The binder in this study covers a mostly β-strand surface of a CheW-like domain-containing protein from Rhodanobacteraceae, where hydrophobic side chains lie among charged ones, with loops and a short helical stretch alongside. Every structure here is computed and every verdict on binding is drawn from those structures, with nothing measured.

The target sequence, which may be one domain of the protein, is: MNTASPRTRMPPVEATDQSWLVFALAGQRYAAPLAQVGEVLRDGELTPVPGAAPDLLGIRHLRGQIVPVMDGRRRLDLAQQPPADAASIRVVMLQVAGQTVGFRVDAIGELIHPAADAIEPPPAGRGPRTGDPVKGVVPVDGGFVALLDVARLCRVPGEA

The starting design is an 84-residue minibinder: MELSDKEVQKMKKNLVEYLYFMARLKKNDDVDEETIELVRKAFSKIYIKLLKYTKDPKYRKEVYELQDQFYKLLKKMLKKLEKN

Folding the sequences together gives this model.
């Protein structure tokens, strides 16, 4: 029997201009890859989970699945003041490792498709080495957008 | 200003991504009109730019086909919002 030798080397990761959904949290702009966004829903009632961590707002049912909904401001260690426009609040449903996690944001923004070479490293104190979910920043008209690593963003604390 | 073949392929891929996202949004009865409008605006911006700066008939045909698919889906979603 012929055991396949590793003649196929991993091709270079080609810089692909994937789309990102921009959203606002505490006056700052963040984005998640559009391919990892299942849907966007209006803010709604959640079932509380007794004893849960403060960044878990609750759970909701979505097409037969129980979906946890996280507080985006707490998850990113941002100011906890309520947003100025409550009608703009949305829940972004993120797909990670076969699971769906809702992420409550202050507002949705725009879709962007930055070139890979336009992505700058995260600011000091943010990024993978600190465990922070920001993996890069992109200049856009009117400021910057922080690009999120969804897996890190949705990681349950205490799993090691 | 002309778009390179590489730029055309990237923008076409973005249109496909927007089409797939719209299809995911359609799966839910709780469709957010503001999100639909956001995707429509983003699609239109790229679509118009591609048609303005792409002369190759093959690429233009592909762009028209994507637009047709997108607007058929958009039409169905807007009907859901009307409740009539």
């Amino acid at each position: 029997m012929n055991t396949a030798s590793p003649r196929t080397r991993m091709p270079p990761v080609e810089a692909t201009d994937q789309s990102w959904l921009v959203f606002a949290l505490a006056g700052q702009r963040y984005a998640a890859p559009l391919a990892q966004v299942g849907e966007v829903l209006r803010d709604g009632e959640l079932t509380p989970v007794p004893g849960a961590a403060p960044d878990l707002l609750g759970i909701r049912h979505l097409r037969g699945q129980i979906v946890p909904v996280m507080d985006g401001r707490r998850r990113l260690d941002l100011a906890q003041q309520p947003p100025a426009d409550a009608a703009s609040i949305r829940v972004v449903m993120l797909q990670v490792a076969g699971q769906t996690v809702g992420f409550r944001v202050d507002a949705i923004g725009e879709l962007i498709h930055p070139a890979a070479d336009a992505i700058e490293p995260p600011p000091a104190g943010r990024g993978p080495r600190t465990g922070d979910p920001v993996k890069g920043v992109v200049p856009v008209d009117g400021g910057f957008v922080a690009l999120l690593d969804v897996a890190r963003l949705c990681r349950v604390p205490g799993e090691a | 200003m002309e778009l390179s073949d590489k730029e055309v392929q990237k923008m076409k891929k973005n249109l496909v991504e927007y089409l797939y996202f719209m299809a995911r949004l359609k799966k839910n009865d709780d469709v957010d009109e503001e999100t639909i409008e956001l995707v429509r605006k983003a699609f239109s911006k790229i679509y118009i730019k591609l048609l303005k700066y792409t002369k190759d008939p093959k690429y233009r045909k592909e762009v028209y086909e994507l637009q047709d698919q997108f607007y058929k889906l958009l039409k169905k979603m807007l009907k859901k919002l009307e409740k009539n």

The binder's first helix runs past target Asp17, Ser19 and His113, and sets Tyr18 and Phe21 against a hydrophobic patch formed by target Leu34, Val37 and Leu111. Its second helix lies along the strand from target Ile108 to Leu111. Near the turn between these helices, binder Asp32 and Glu34 form salt bridges with target arginines.

Each mutant is built on, and compared with, the best design so far, called the template. All replacements are in the binder.

## Mutant 1: positions 14 and 45

Q: What happens with p.Asn14Glu in the first helix and p.Lys45Arg in the second?

A: The modelled interaction gets stronger, and this mutant becomes the template. Glu14 rests against target His113, as the asparagine did, while neither side chain at position 45 has a steady target contact. Binder Thr35 loses its packing with target Ile108. A longer, acidic side chain may suit the neighbouring histidine, but the contacts show no clear gain, and neither replacement is tested alone.

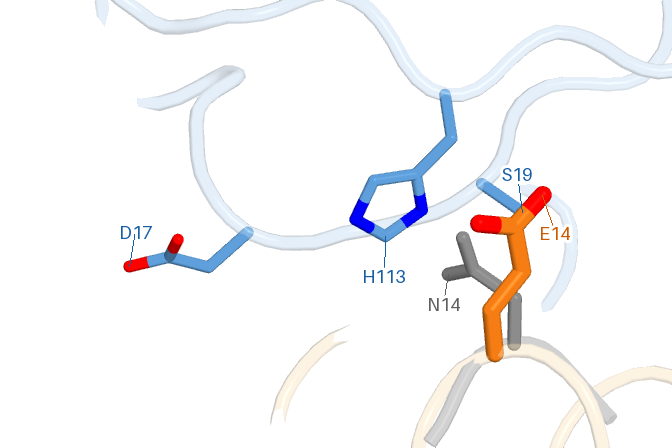
p.Asn14Glu near target Asp17, Ser19 and His113, with the old side chain gray, the new one orange and target residues blue. In every panel, a dashed line is a polar contact in that particular model; the text goes by what most predictions agree on, which may be fewer bonds.

## Mutant 2: positions 21 and 28

Q: How does the binder fare with p.Phe21Glu in the first helix and p.Asn28His in the following loop?

A: It scores far below the template, and both replacements are dropped. The model cannot place this mutant reliably, so only the old contacts are known: Phe21 packs against target Leu34 and Val37, and Asn28 hydrogen-bonds to target Glu39. Putting a charged carboxylate on a hydrophobic patch is a likely cause, since it is costly to strip of water, though the bulkier histidine may contribute.

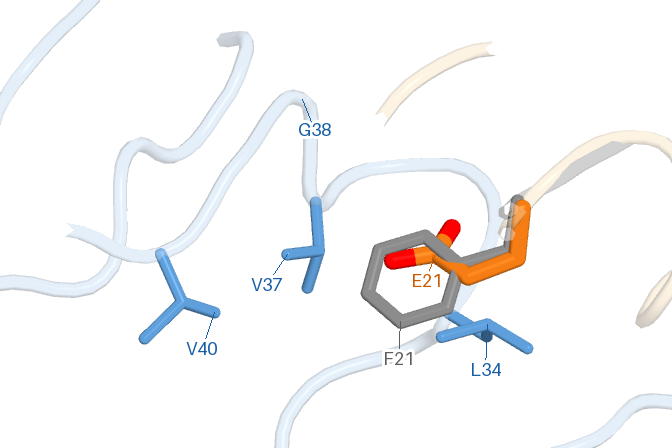
p.Phe21Glu overlaid on the template's pose, with target Leu34, Val37, Gly38 and Val40.

## Mutant 3: position 28

Q: What does the loop replacement p.Asn28Ser do by itself?

A: It is predicted to strengthen binding, and Ser28 joins the template. Serine keeps the hydrogen bond to target Glu39 and also packs against that residue. With only one change, the credit is clear. The short hydroxyl side chain probably lets the loop sit closer while still donating a hydrogen bond.

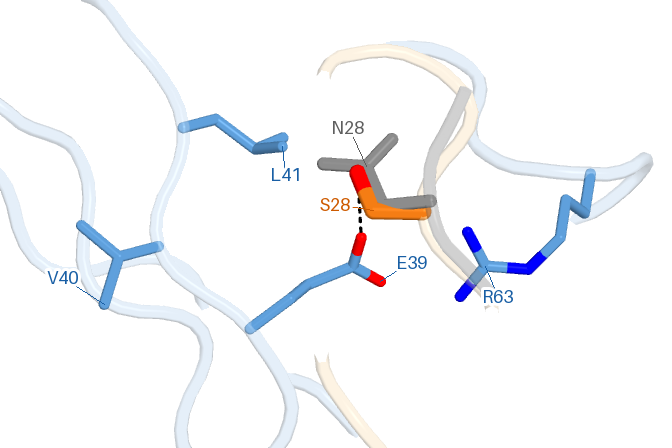
p.Asn28Ser with target Glu39, Val40, Leu41 and Arg63.

## Mutant 4: positions 10, 17 and 36

Q: What follows from p.Lys10Ser and p.Glu17Gln in the first helix, with p.Ile36Val in the second?

A: By the model, this mutant is more likely to bind, and all three replacements carry forward. Gln17 keeps the glutamate's hydrogen bonds to the backbone and side chain of target Ser19. Position 10 only brushes the target before and after, and position 36 has no lasting contact. Along the second helix, binder Val39 gains packing with target Leu111 while Leu38 loses it with target Gly109.

A neutral amide can both donate and accept hydrogen bonds, and it avoids a negative charge near target Asp17. That could explain the gain, but the three changes cannot be separated.

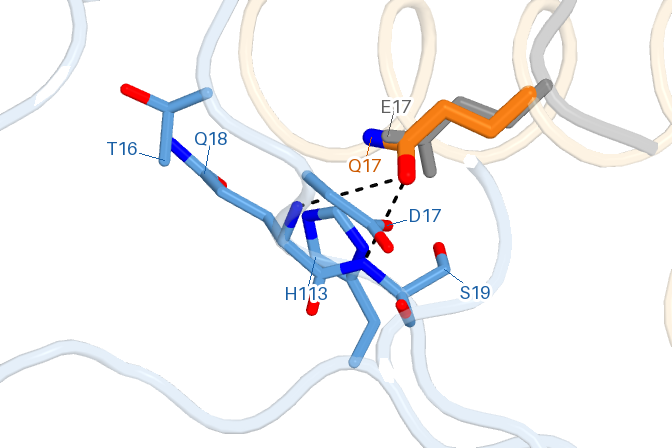
p.Glu17Gln with target Thr16, Asp17, Gln18, Ser19 and His113.

## Mutant 5: positions 13 and 39

Q: What is the effect of p.Lys13Ser in the first helix plus p.Val39Ala in the second?

A: The modelled interaction gets much weaker, so the template stands. The binder shifts on the target, Ala39 lacks the valine's contact with target Leu111, and binder Leu25 comes away from target Glu39. Neither lysine nor serine at position 13 touches the target steadily here. This pair alone cannot tell us which replacement matters, or whether it takes both.

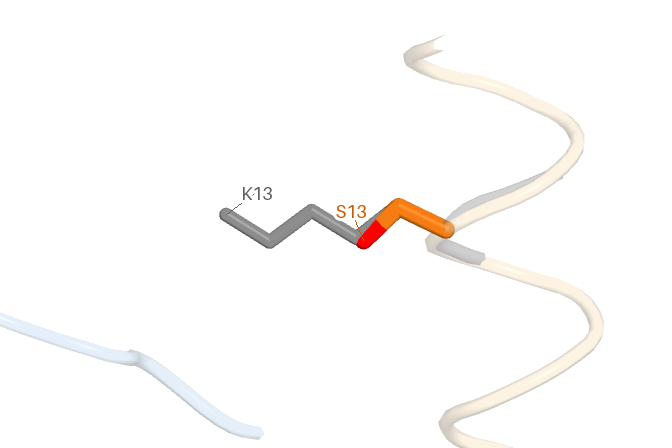
p.Lys13Ser with the template overlaid on the mutant's pose, and no target residue close enough to draw.

## Mutant 6: positions 14, 28 and 42

Q: Where do p.Glu14Asp, p.Ser28Asp and p.Ala42Arg leave the design?

A: It lands far below the template, which is kept. No dependable pose emerges. In the template, Glu14 touches target His113, Ser28 hydrogen-bonds to target Glu39, and Ala42 in the second helix sits against target Leu111. Aspartate at 28 would put like charges together, and arginine at 42 would bring a long, charged chain where a methyl group fits. Either could be damaging, as could the shorter reach at 14.

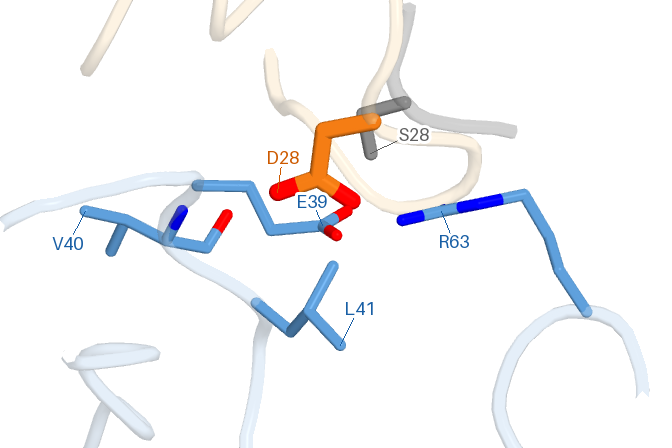
p.Ser28Asp overlaid on the template's pose, with target Glu39, Val40, Leu41 and Arg63.

## Mutant 7: positions 23, 31, 38 and 64

Q: What comes of combining p.Ala23Lys, p.Val31Ile, p.Leu38Ile and p.Tyr64Lys?

A: The set is predicted to strengthen binding, and it becomes the new template. Only position 38, in the second helix, is in steady contact with the target. Leucine there packs against target Ile108, Glu110 and Leu111, whereas isoleucine covers Ile108, Gly109 and Glu110. Its branch close to the backbone may fit well over the glycine, which has no side chain in the way. Positions 23 (first helix), 31 (loop) and 64 (third helix) could act indirectly, so Ile38 cannot claim the gain alone.

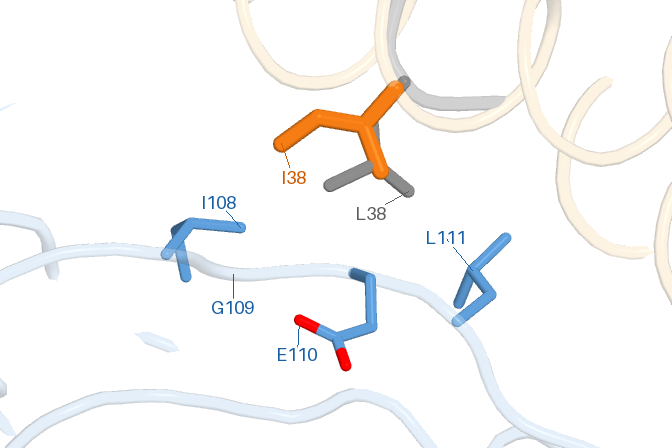
p.Leu38Ile with target Ile108, Gly109, Glu110 and Leu111.

## Mutant 8: positions 39 and 48

Q: How does the second helix respond to p.Val39Ala paired with p.Ile48Lys?

A: The mutant scores about level with the template and is not adopted. Alanine only grazes target Leu111, where valine packs against it, and position 48 has no regular target contact in either form. Either the lost packing matters little or the lysine offsets it.

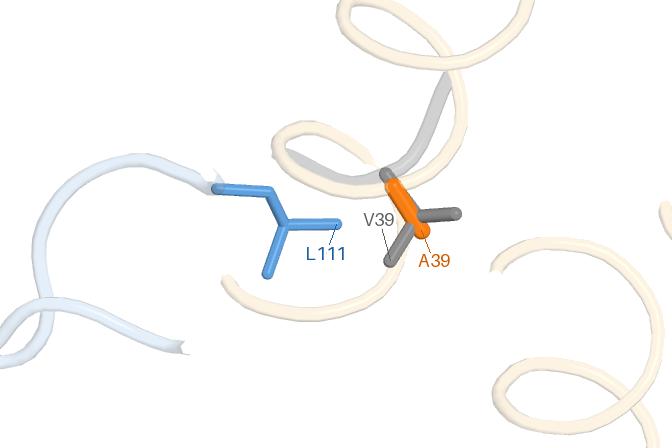
p.Val39Ala beside target Leu111.

## Mutant 9: position 39

Q: And what does p.Val39Ala do alone?

A: Predicted binding is essentially unchanged, and the template keeps its valine. Ala39 again makes only faint contact with target Leu111, but binder Phe21 now packs against that leucine, perhaps compensating. Alanine is therefore tolerated here without Lys48. This suggests that the drop in mutant 5 involves p.Lys13Ser, or depends on that earlier template.

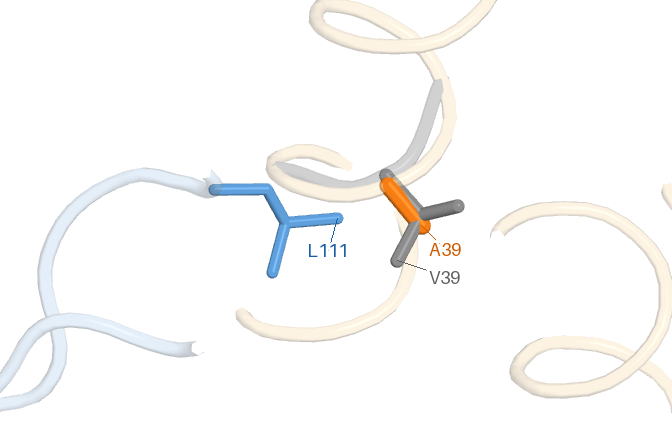
p.Val39Ala as a single replacement, beside target Leu111.

## Mutant 10: positions 58, 76 and 79

Q: What do p.Lys58Glu, p.Lys76Gln and p.Lys79Glu, all in the third helix, do?

A: The modelled interaction stays about as strong, and the lysines are retained. None of these positions contacts the target consistently, before or after. The sizeable shift toward negative charge appears to matter little away from the interface.

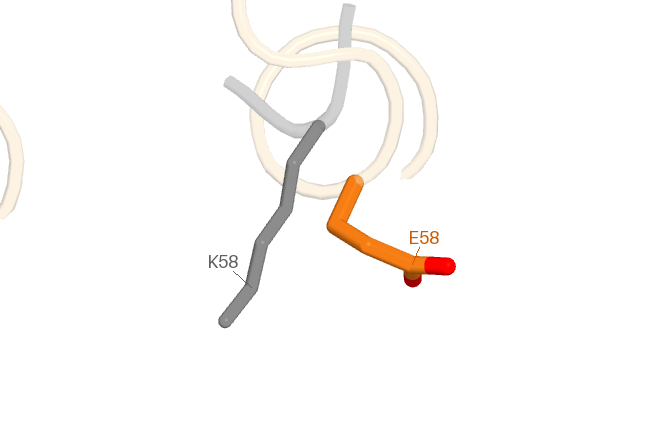
p.Lys58Glu, with no target residue near enough to draw.

## Mutant 11: positions 8, 19 and 39

Q: What if p.Val39Ala comes with p.Val8Ser and p.Leu19Val in the first helix?

A: This mutant is far less likely to bind, by the model, and is set aside. The pose moves, and Ala39 has no steady contact with target Leu111. Binder Val19, previously a leucine off the interface, now touches target Val13, as does binder Tyr20. Binder Gln17 swaps its hydrogen bond to the backbone of target Ser19 for one to target Glu14, and binder Ser10 loses its bond to target Asp17.

Since Ala39 alone is tolerated, the first-helix replacements are probably involved. Position 8 stays off the interface, but shrinking hydrophobic side chains at 8 and 19 may loosen the binder's own packing.

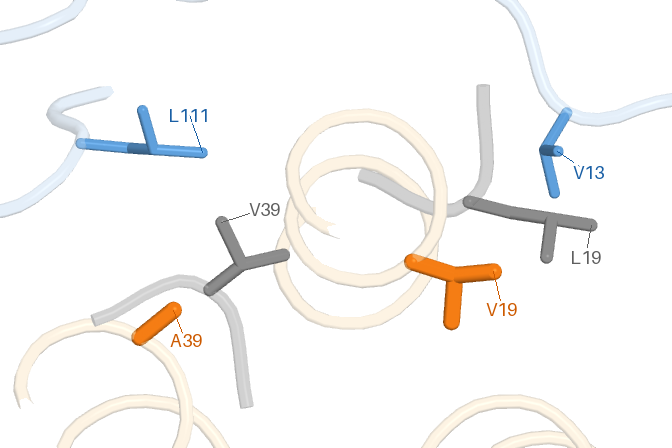
p.Leu19Val and p.Val39Ala with target Val13 and Leu111.

## Mutant 12: positions 17, 34 and 38

Q: How do p.Gln17Tyr, p.Glu34Gln and p.Ile38Thr play out?

A: They are predicted to weaken binding sharply, and none is kept. The binder's placement becomes uncertain. Tyrosine is probably too bulky to reproduce the hydrogen bonds of Gln17 with target Asp17 and Ser19. Glutamine at 34 cannot form the salt bridge to target Arg90, and threonine offers less hydrophobic surface to the strand at target Ile108 to Glu110. Their separate costs are unknown.

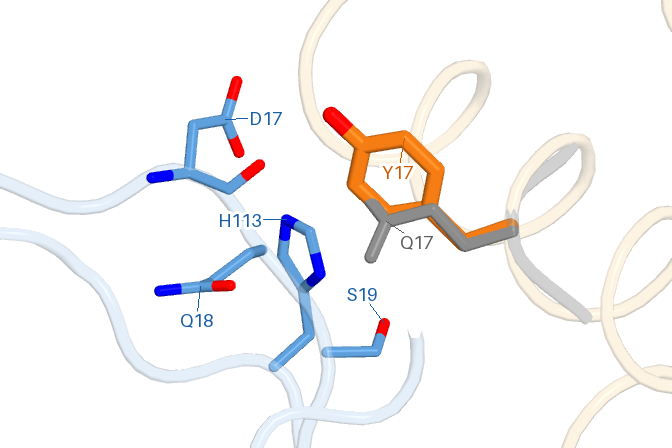
p.Gln17Tyr overlaid on the template's pose, with target Asp17, Gln18, Ser19 and His113.

## Mutant 13: positions 14, 18 and 21

Q: What happens when the first helix takes p.Glu14Ser, p.Tyr18Asn and p.Phe21Tyr?

A: The modelled interaction weakens greatly, leaving the template in place. Ser14 still touches target His113. Tyr21 keeps the packing on target Leu34 and Val37 and adds a hydrogen bond to the backbone of target Gly38. Asn18, however, hardly reaches target Leu34 and Leu111, which the tyrosine ring covers, and binder Asp32 loses its salt bridge to target Arg42. The missing ring at 18 is a plausible cause, though it is not isolated.

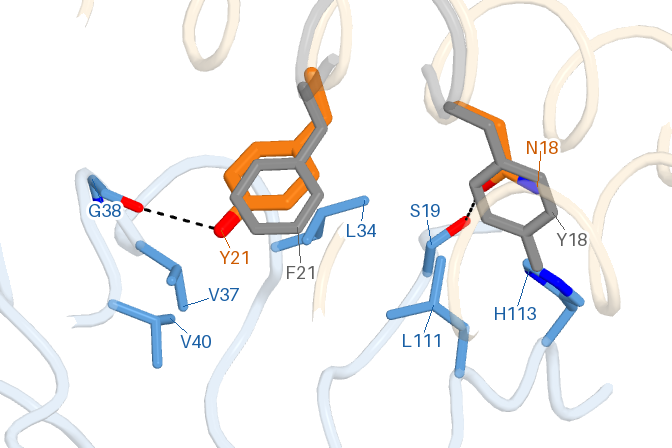
p.Phe21Tyr and p.Tyr18Asn with target Ser19, Leu34, Val37, Gly38, Val40, Leu111 and His113.

## Mutant 14: positions 14, 35, 38 and 42

Q: What is the result of p.Glu14Ile together with p.Thr35Tyr, p.Ile38Glu and p.Ala42Val in the second helix?

A: The mutant scores well below the template, by a large margin, and is discarded. The model finds no convincing pose. Glu38 would replace hydrophobic packing with a negative charge beside target Glu110. Larger side chains at 35 and 42 may crowd target Val40 and Leu111, respectively, and Ile14 removes a polar neighbour of target His113. Any of these could contribute.

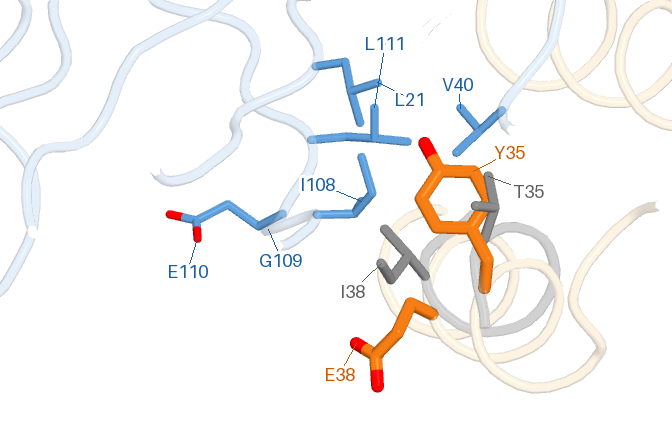
p.Thr35Tyr and p.Ile38Glu overlaid on the template's pose, with target Leu21, Val40 and Ile108 to Leu111.

## Mutant 15: positions 14, 21, 30 and 34

Q: How does the design fare with p.Glu14Gln, p.Phe21Tyr, p.Asp30Ala and p.Glu34Asp?

A: It is much less likely to bind, by the model, so the template is unchanged. The binder settles differently: Tyr21 leaves target Leu34 and Val37 for target Leu21 and Gly109 to Leu111, hydrogen-bonding to the Gly109 backbone. The shorter Asp34 makes no salt bridge to target Arg90, and binder Val39 loses target Leu111. Gln14 stays on target His113, and loop position 30 remains peripheral. Tyr21 stays on the original patch in mutant 13, so its hydroxyl alone does not explain the move.

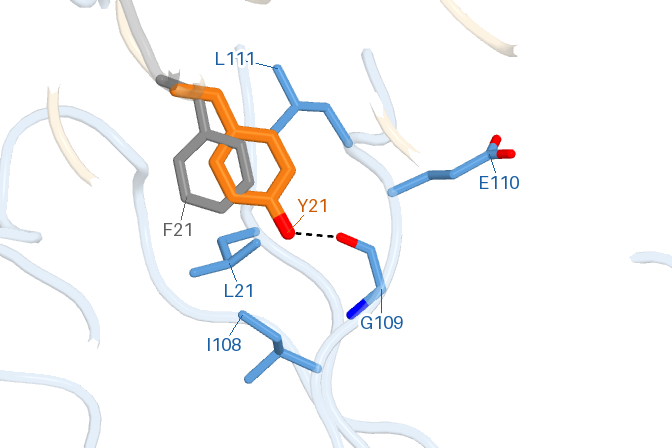
p.Phe21Tyr with the template overlaid on the mutant's pose, showing target Leu21 and Ile108 to Leu111.

## The final design

The best design is mutant 7, which accumulates the replacements of mutants 1, 3, 4 and 7. It scores far above the starting design, and its predicted interface is confident.

Its sequence is: MELSDKEVQSMKKELVQYLYFMKRLKKSDDIDEETVEIVRKAFSRIYIKLLKYTKDPKYRKEVKELQDQFYKLLKKMLKKLEKN

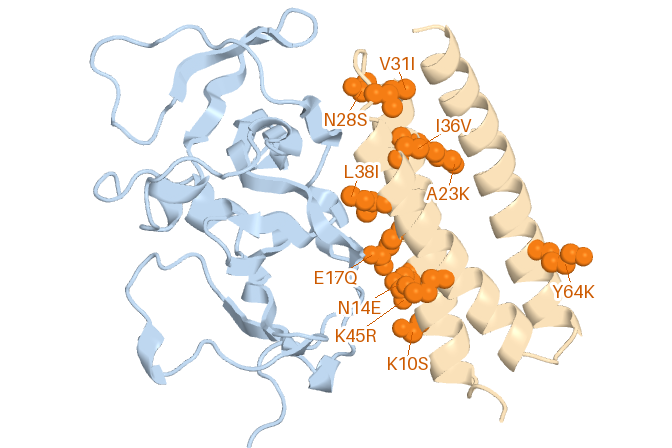
The final complex, with the target pale blue, the binder pale orange and side chains that differ from the start as orange spheres.

## What this target wants

The predictions favor a hydrophobic centre, with binder Tyr18 and Phe21 on target Leu34, Val37 and Leu111, and Ile38 along target Ile108 to Glu110. Compact side chains complete it: Thr35 on target Val40, and Ala42 and Val39 on target Leu111. Position 39 also tolerates alanine in the final design.

Around this centre, they favor well-matched polar groups. Binder Gln17 hydrogen-bonds to target Asp17 and Ser19, Ser10 and Lys13 engage target Asp17, and Glu14 lies against target His113. Arg24 bonds to the backbone of target Leu34 and Val37, while Asp32 pairs with target Arg42 and Arg90, and Glu34 with Arg90. Ser28, a small donor facing target Glu39, is the only gain traced to a single replacement.

The predictions argue against acids at 21, 28 or 38, bulk at 17, 35 or 42, loss of the ring at 18, and a shortened or neutral side chain at 34. Trimming first-helix residues that seem to be off the interface also looks risky. These warnings all come from combined replacements, so each is an inference about a position that still needs its own test.